# Mutating a minibinder against a Pseudomonadaceae immunity protein

The starting design is an 86-residue minibinder for which the modelling finds no reliable position on its target, immunity protein 50 of a polymorphic toxin system from Pseudomonadaceae.

Target sequence, possibly one domain of the protein: MHEVKATVLSDAPTFPTWAHPAAYYSGSDLYICVETHEDDVYSVVLFGGVIEYRIQPLTDESIWKHQYFAAGLKSYEFHLLTNSPLAKPWPSSEHWVITFKDETHDVVAKSFAVITKELRSSSTKEAIQISISTESASDT

Starting design: NEDEDVLEFVIRIKNRKGVSILVEELGEGALLSYTISREGDSLILRVFIPDSEDAAVRVTVEGASGKIYDLELSPKNKDQLYIVLN

The predicted pose of the binder on its target:
Amino acid sequence: MHEVKATVLSDAPTFPTWAHPAAYYSGSDLYICVETHEDDVYSVVLFGGVIEYRIQPLTDESIWKHQYFAAGLKSYEFHLLTNSPLAKPWPSSEHWVITFKDETHDVVAKSFAVITKELRSSSTKEAIQISISTESASDT
Amino acid sequence: NEDEDVLEFVIRIKNRKGVSILVEELGEGALLSYTISREGDSLILRVFIPDSEDAAVRVTVEGASGKIYDLELSPKNKDQLYIVLN
């Protein structure tokens, strides 16, 4: 029996403690837009082949209630959880956890990528739309 | 003590291919949580809101045909806790 281990993803976007994420689910893909430390500048991540997405009101003060907190979850970080029972039934799937100030996101999916970094935009919705358009137009 | 402290809206989207979903809190604290999961050819969206007069959440679903459903979930709509979209 292997223990669940949370690893902070150093290549994932950093975000301020006051960031409010926005999410858009489309066609098994989940786009999450996070604020950066600069107003009107956003990063967008993409989870592909999503099996489950869960948002819980676990804050930086209540994250200890997360089932896998003892595995090494830290506030304000993207994590990959190895040996996760949530991902185990799904071949080639992984379990990510993102710990925002006022909520915690769990994603079980086949892949993760940062598709847009530090995009200037008027809104989270616009940033996601631009990122989707860019992703669709990626080279053939 | 109240049975209706938290309302669970369940939205079944019968064809999960090509579906887009946006869930928006319309007032601070109105959205407690939500989940999206697969069930066969459907997506199941579960949205949890407090049973208070001011709670409201907007759900936008665009189907593969381009049809757009724009739903407001609130205690005023308790007669529609279970919604099926095609």
């Amino acid at each position: 029996m292997h223990e669940v281990k949370a690893t902070v993803l150093s290549d994932a976007p950093t975000f301020p403690t006051w960031a409010h994420p926005a999410a858009y689910y489309s066609g098994s893909d989940l786009y999450i837009c996070v604020e950066t430390h600069e107003d009107d500048v956003y990063s967008v991540v993409l989870f592909g082949g999503v099996i489950e997405y869960r948002i819980q009101p676990l804050t930086d003060e209540s994250i200890w209630k997360h089932q896998y907190f003892a595995a090494g979850l830290k506030s304000y970080e993207f994590h990959l959880l190895t040996n996760s029972p949530l991902a185990k039934p799904w071949p080639s799937s992984e379990h990510w956890v993102i710990t925002f100030k006022d909520e915690t996101h769990d994603v079980v999916a086949k892949s993760f990528a940062v598709i847009t970094k530090e995009l200037r935009s008027s809104s989270t919705k616009e940033a996601i739309q631009i990122s989707i358009s860019t992703e669709s137009a990626s080279d053939t | 003590n109240e049975d209706e402290d938290v309302l669970e809206f369940v939205i079944r989207i019968k064809n999960r291919k090509g579906v887009s979903i946006l869930v928006e809190e319309l007032g601070e604290g109105a959205l407690l949580s939500y989940t999206i999961s697969r069930e066969g050819d459907s997506l199941i969206l579960r949205v949890f809101i407090p049973d208070s007069e001011d709670a409201a959440v907007r759900v936008t679903v665009e189907g593969a045909s381009g049809k757009i459903y724009d739903l407001e979930l609130s205690p005023k709509n308790k007669d529609q806790l279970y919604i099926v979209l095609n």

Every structure and change in binding described here is a prediction, not a measurement. Each design adds mutations to the parent, the best binder sequence so far, and they are kept only if the design outperforms it.

## 1. I21→V and I36→Y

With I21→V in the binder's second strand and I36→Y in its third, the design is a poorer predicted binder than the start. One side chain loses a carbon and the other gains an aromatic ring. Neither sequence docks convincingly, so there are no dependable contacts to explain the drop.

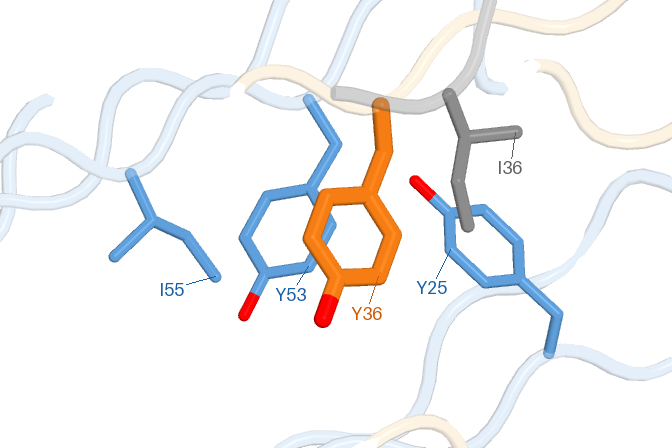
I36→Y near target Y25, Y53 and I55, with the old side chain gray, the new one orange and target residues blue. Throughout, dashed lines are the polar contacts of just the one model drawn; a bond that most other predictions lack is treated as absent in the text.

## 2. I21→M and R38→W

Pairing I21→M with R38→W makes essentially no difference in silico. Methionine is more flexible than isoleucine, and tryptophan replaces a positive charge on strand 3 with a broad ring system. The binder's placement remains uncertain, so this says little about what either position needs.

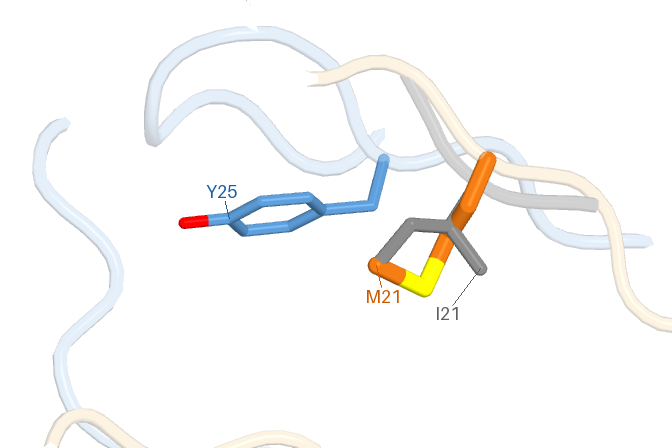
I21→M beside target Y25.

## 3. S20→T and S37→K

S20→T and S37→K give a far better predicted binder, which becomes the parent. A well-defined pose now appears. On strand 2, T20 rests against target Y24 and S26 and hydrogen-bonds to S26. On strand 3, K37 lies against target E52.

Lysine's length and positive charge plausibly suit that acidic neighbour, although the model shows packing rather than a salt bridge. Because the mutations arrive together, neither can claim the gain alone.

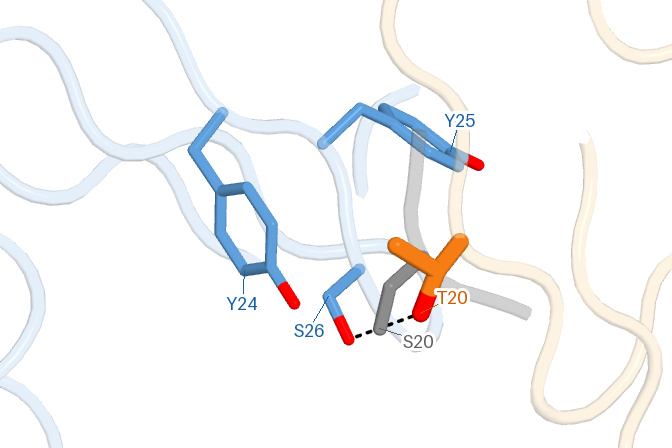
S20→T with target Y24, Y25 and S26.

## 4. K37→H and R38→F

The design carrying K37→H and R38→F underperforms heavily in silico. In the parent, K37 meets target E52, while R38 packs against target I51 and forms a backbone hydrogen bond with it. With rings at both positions, the pose is no longer reliable. Long, flexible, positive side chains may fit this stretch better than stiffer, largely neutral ones.

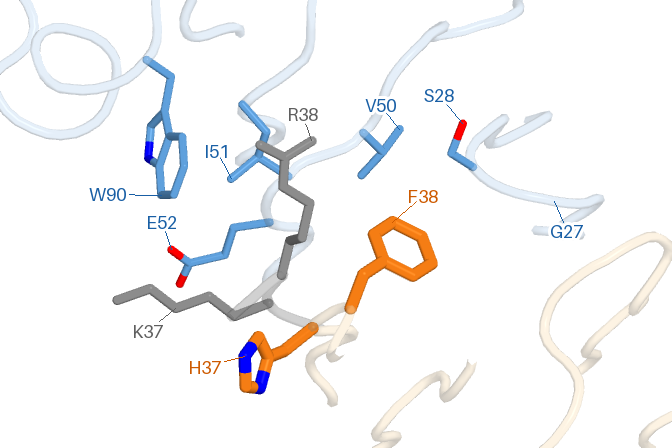
R38→F and K37→H among target residues including I51, E52 and W90.

## 5. T20→S, S33→G and K78→R

Together, T20→S, S33→G and K78→R outperform the parent by a wide margin in silico, and all three are carried forward. The restored S20 still packs on target Y24 and S26, and now hydrogen-bonds to Y24 as well as S26. Threonine is therefore not needed to hold this pose.

On strand 3, S33 grazes target I55, Q56 and P57, whereas G33 brushes only I55. Loop position 78 has no stable target contact with either residue. The added hydrogen bond may help, as may glycine's small size and flexibility, but their effects are not separated.

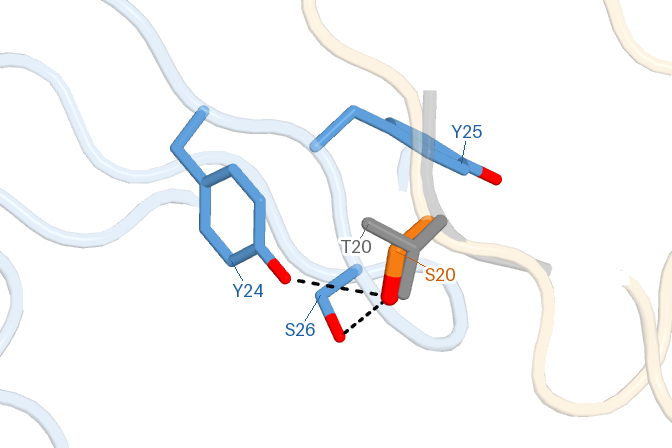
T20→S with target Y24, Y25 and S26.

## 6. L32→K and A64→G

L32→K with A64→G leaves predicted binding about level. L32, on strand 3, only skims target I55, Q56 and P57, and lysine keeps just the light touch on P57. Loop position 64 stays off the interface. Such marginal contacts seem to leave room for a charge in place of a hydrophobic side chain.

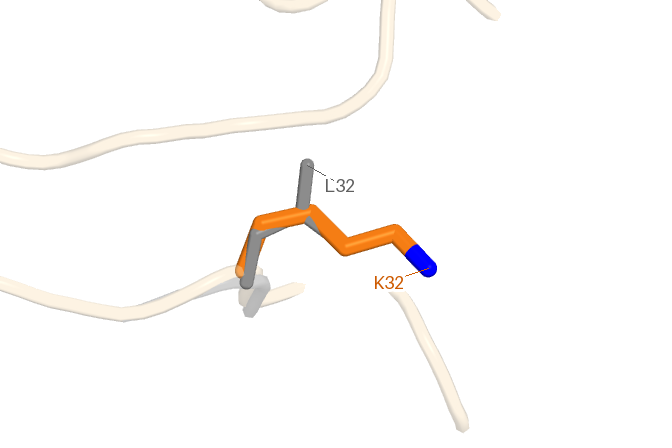
L32→K, with no target residue close enough to draw.

## 7. V19→I and S20→M

Combining V19→I and S20→M yields a much poorer predicted binder. The parent's loop residue V19 makes a backbone hydrogen bond with target G27; I19 loses it and merely grazes target Y25 and S26. M20 still packs on target Y24 but loses serine's hydrogen bonds, having no hydroxyl to offer.

Farther away, binder R38 stops packing on target I51. The extra bulk at 19 and 20 may shift the binder as a whole.

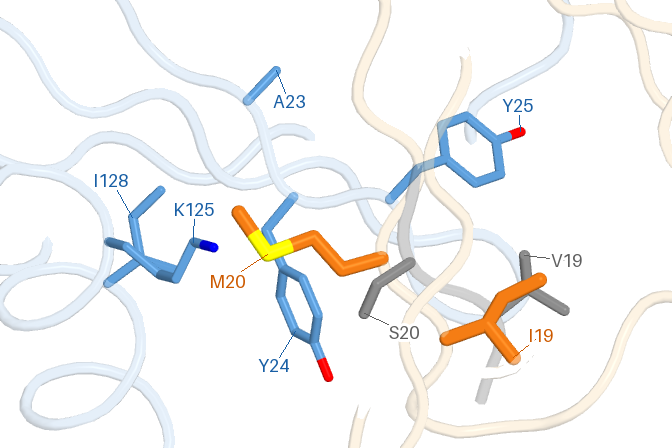
S20→M and V19→I, with the old binder laid onto the new pose, near target residues including Y24, Y25 and K125.

## 8. L32→K, D79→E and Y82→N

A design with L32→K, D79→E and Y82→N performs much like the parent in silico. K32 again gives up leucine's faint contacts with target I55 and Q56 and just reaches P57. Positions 79, in a loop, and 82, on strand 7, have no lasting target contact before or after, which probably explains why even removing an aromatic ring passes unnoticed.

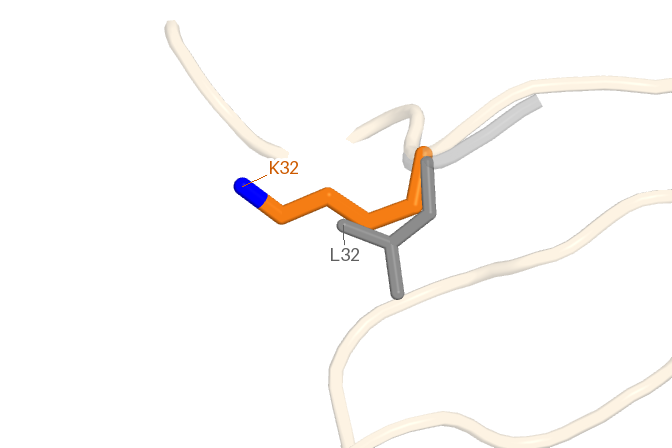
L32→K, with no target residue within drawing range.

## 9. D51→K and E62→T

Predicted binding holds roughly steady with D51→K and E62→T. These mutations reverse a charge in a binder loop and remove one from strand 5, but neither position engages the target in either design. Making the binder more positive away from the interface brings no evident benefit here.

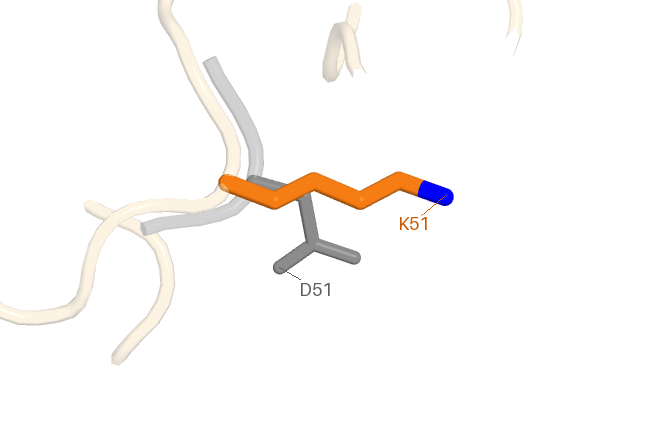
D51→K, with no target residue near enough to show.

## 10. R16→V and L32→V

R16→V and L32→V produce a design that underperforms in silico. The binder's loop residue R16 lightly touches target S28, and the shorter valine loses that contact. V32 packs on target P57 more firmly than leucine does, but binder R38 loses its packing on target I51. A gain at the rim apparently fails to offset losses elsewhere.

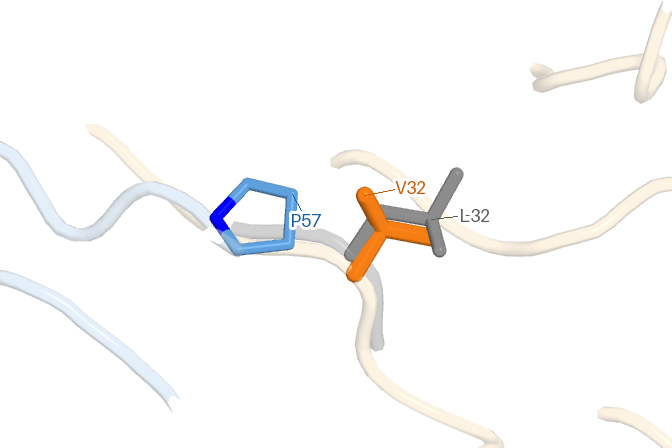
L32→V beside target P57.

## 11. I21→V, G33→R and Y34→Q

The combination of I21→V, G33→R and Y34→Q is a poorer predicted binder. V21 preserves isoleucine's packing and backbone hydrogen bond with target Y25, and R33 adds only glancing contacts with target Q56 and P57.

The clearest change is on strand 3, where Y34 packs on target Y53 and I55. Glutamine retains the packing and backbone hydrogen bond with I55 but loses Y53. The missing ring is a plausible cause, though it is not tested alone.

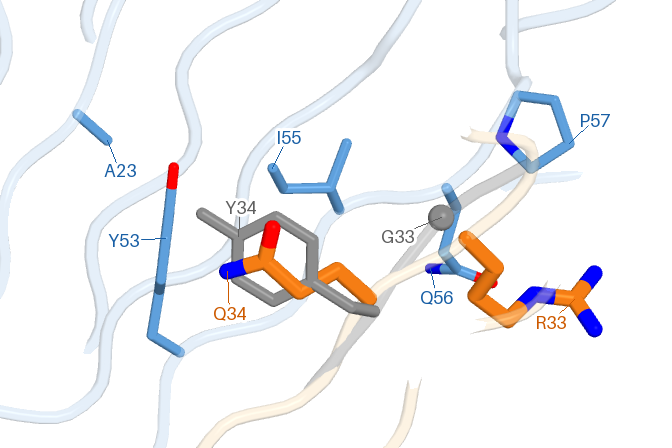
Y34→Q and G33→R near target residues including Y53, I55, Q56 and P57.

## 12. V19→Q, L22→G and T35→I

With V19→Q, L22→G and T35→I, the design falls far short of the parent in silico. No trustworthy pose remains. In the parent, V19 bonds through its backbone to target G27, L22 skims target A23 and K125, and T35 packs on target R54.

Glycine could loosen strand 2, and isoleucine removes a hydroxyl from beside a charged residue. Without a pose, these remain conjectures.

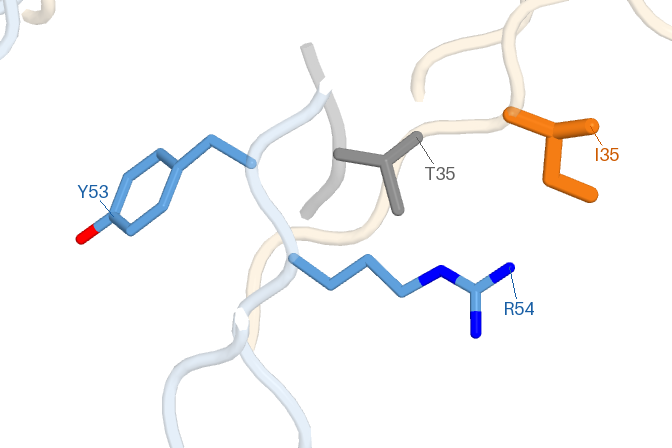
T35→I, with the variant laid onto the parent's pose, beside target Y53 and R54.

## 13. V19→T, I21→L and G33→F

V19→T, I21→L and G33→F make a poorer predicted binder. T19 keeps the backbone hydrogen bond to target G27, and L21 keeps both the backbone bond and the packing with target Y25. F33 packs on target Q56 and P57, which glycine does not reach.

However, the unchanged binder S20 loses its hydrogen bond to target S26. The new bulk may nudge the binder out of its preferred seat.

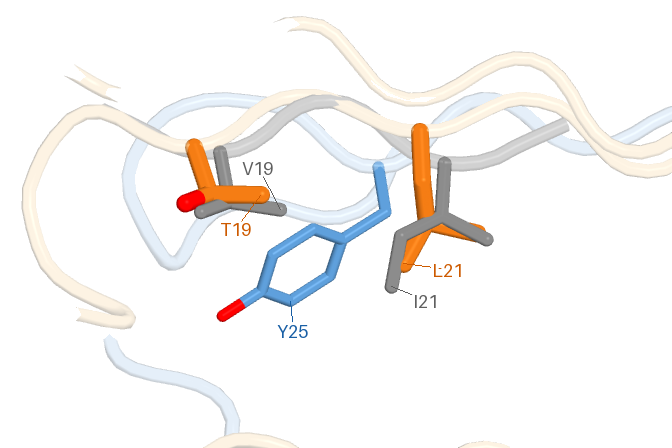
V19→T and I21→L near target Y25.

## 14. G18→L and Y34→V

Introducing G18→L and Y34→V gives a far poorer predicted binder. Its placement on the target becomes uncertain. The parent's G18 just touches target G27 from a loop, where leucine might crowd the approach or restrict the backbone. Valine, meanwhile, is much smaller than the tyrosine that spans target Y53 and I55. Either mutation could be responsible.

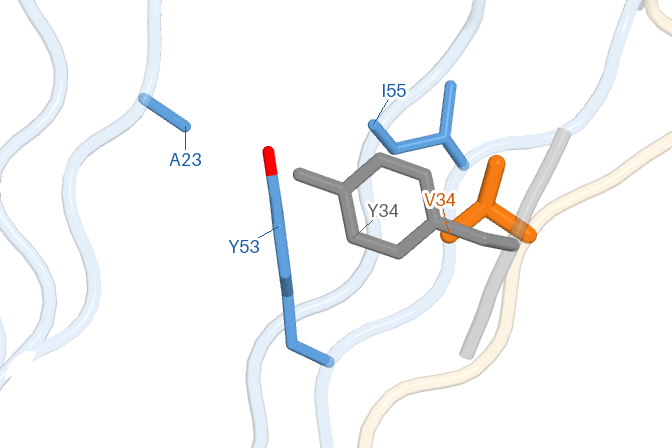
Y34→V with target A23, Y53 and I55.

## 15. Y34→V and R38→N

Y34→V, this time with R38→N, underperforms sharply in silico. A pose survives, as do the backbone hydrogen bonds from position 34 to target I55 and from 38 to target I51. V34 still packs on I55 but loses target Y53, and N38 loses arginine's packing on target I51 and W90.

Backbone pairing alone seems insufficient. Arginine's long hydrocarbon stem and flat charged tip can lie against aliphatic and aromatic surfaces that asparagine is probably too short to cover.

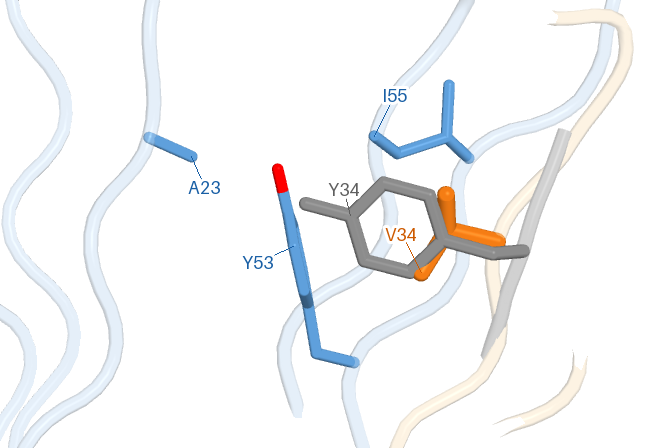
Y34→V near target A23, Y53 and I55.

## 16. R38→P and I49→V

The design with R38→P and I49→V is a much poorer predicted binder. P38 still packs on target I51, but the backbone hydrogen bond and the contact with target W90 disappear. Neighbouring binder K37 also comes away from target E52.

Proline lacks a backbone NH and fits badly into paired strands. It is the likelier cause, since position 49, on strand 4, has no steady contact with the target.

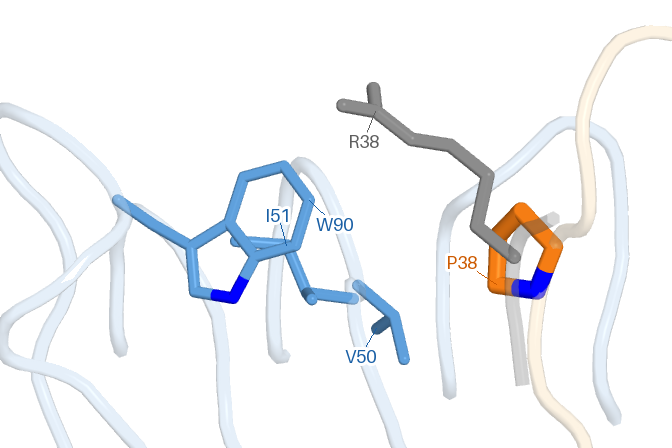
R38→P with target V50, I51 and W90.

## 17. E2→D and P75→K

E2→D and P75→K leave performance in silico about unchanged. The first shortens an acidic side chain, and the second replaces a rigid residue with a flexible, positive one. Both lie in binder loops that make no persistent target contact at these positions, consistent with the neutral result.

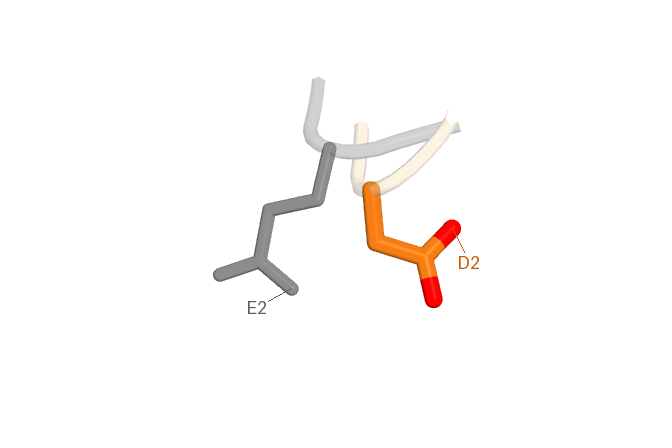
E2→D, with no target residue close enough to appear.

## What this target wants from a binder

Design 5 is the best overall. It differs from the start by S33→G, S37→K and K78→R, and is a far better predicted binder with a confidently modelled interface.

Final design: NEDEDVLEFVIRIKNRKGVSILVEELGEGALLGYTIKREGDSLILRVFIPDSEDAAVRVTVEGASGKIYDLELSPKNRDQLYIVLN

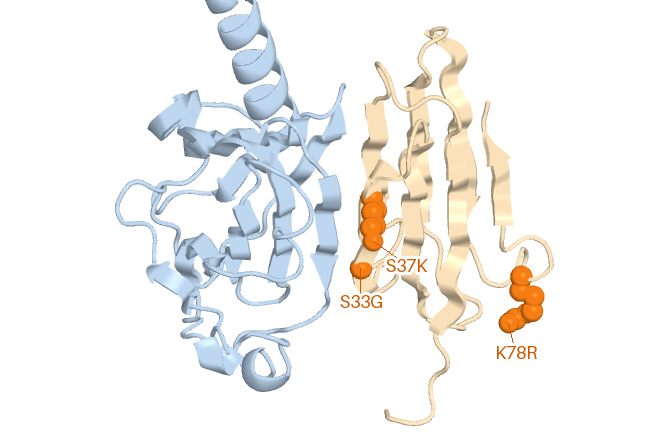
The final complex, with the target pale blue, the binder pale orange and side chains that differ from the start as orange spheres.

The predictions favor a binder that pairs its backbone with two stretches of the target. Binder V19 and I21 hydrogen-bond to target G27 and Y25, while binder Y34, I36 and R38 do so to target I55, Y53 and I51.

Along the first stretch, they favor a small hydroxyl-bearing residue at binder position 20, with serine bonding to target Y24 and S26. Binder I21, I36 and L43 supply hydrophobic packing around target Y25, and binder E24 forms a salt bridge with target K125, although positions 24 and 43 are never varied.

Along the second, they favor tyrosine at 34 across target Y53 and I55, lysine at 37 against target E52, and arginine at 38 over target I51 and W90. Binder T35 rests on target R54, and the best design has glycine at 33.

The changes to avoid, each seen only alongside other mutations, are added bulk at binder positions 18 to 20 or 33, loss of the ring at 34, and shorter or rigid residues at 37 and 38, particularly a strand-breaking proline. Lysine at 32 and most changes away from the interface appear tolerated. Extra contacts around target P57 bring no predicted gain in the designs that lose established ones elsewhere.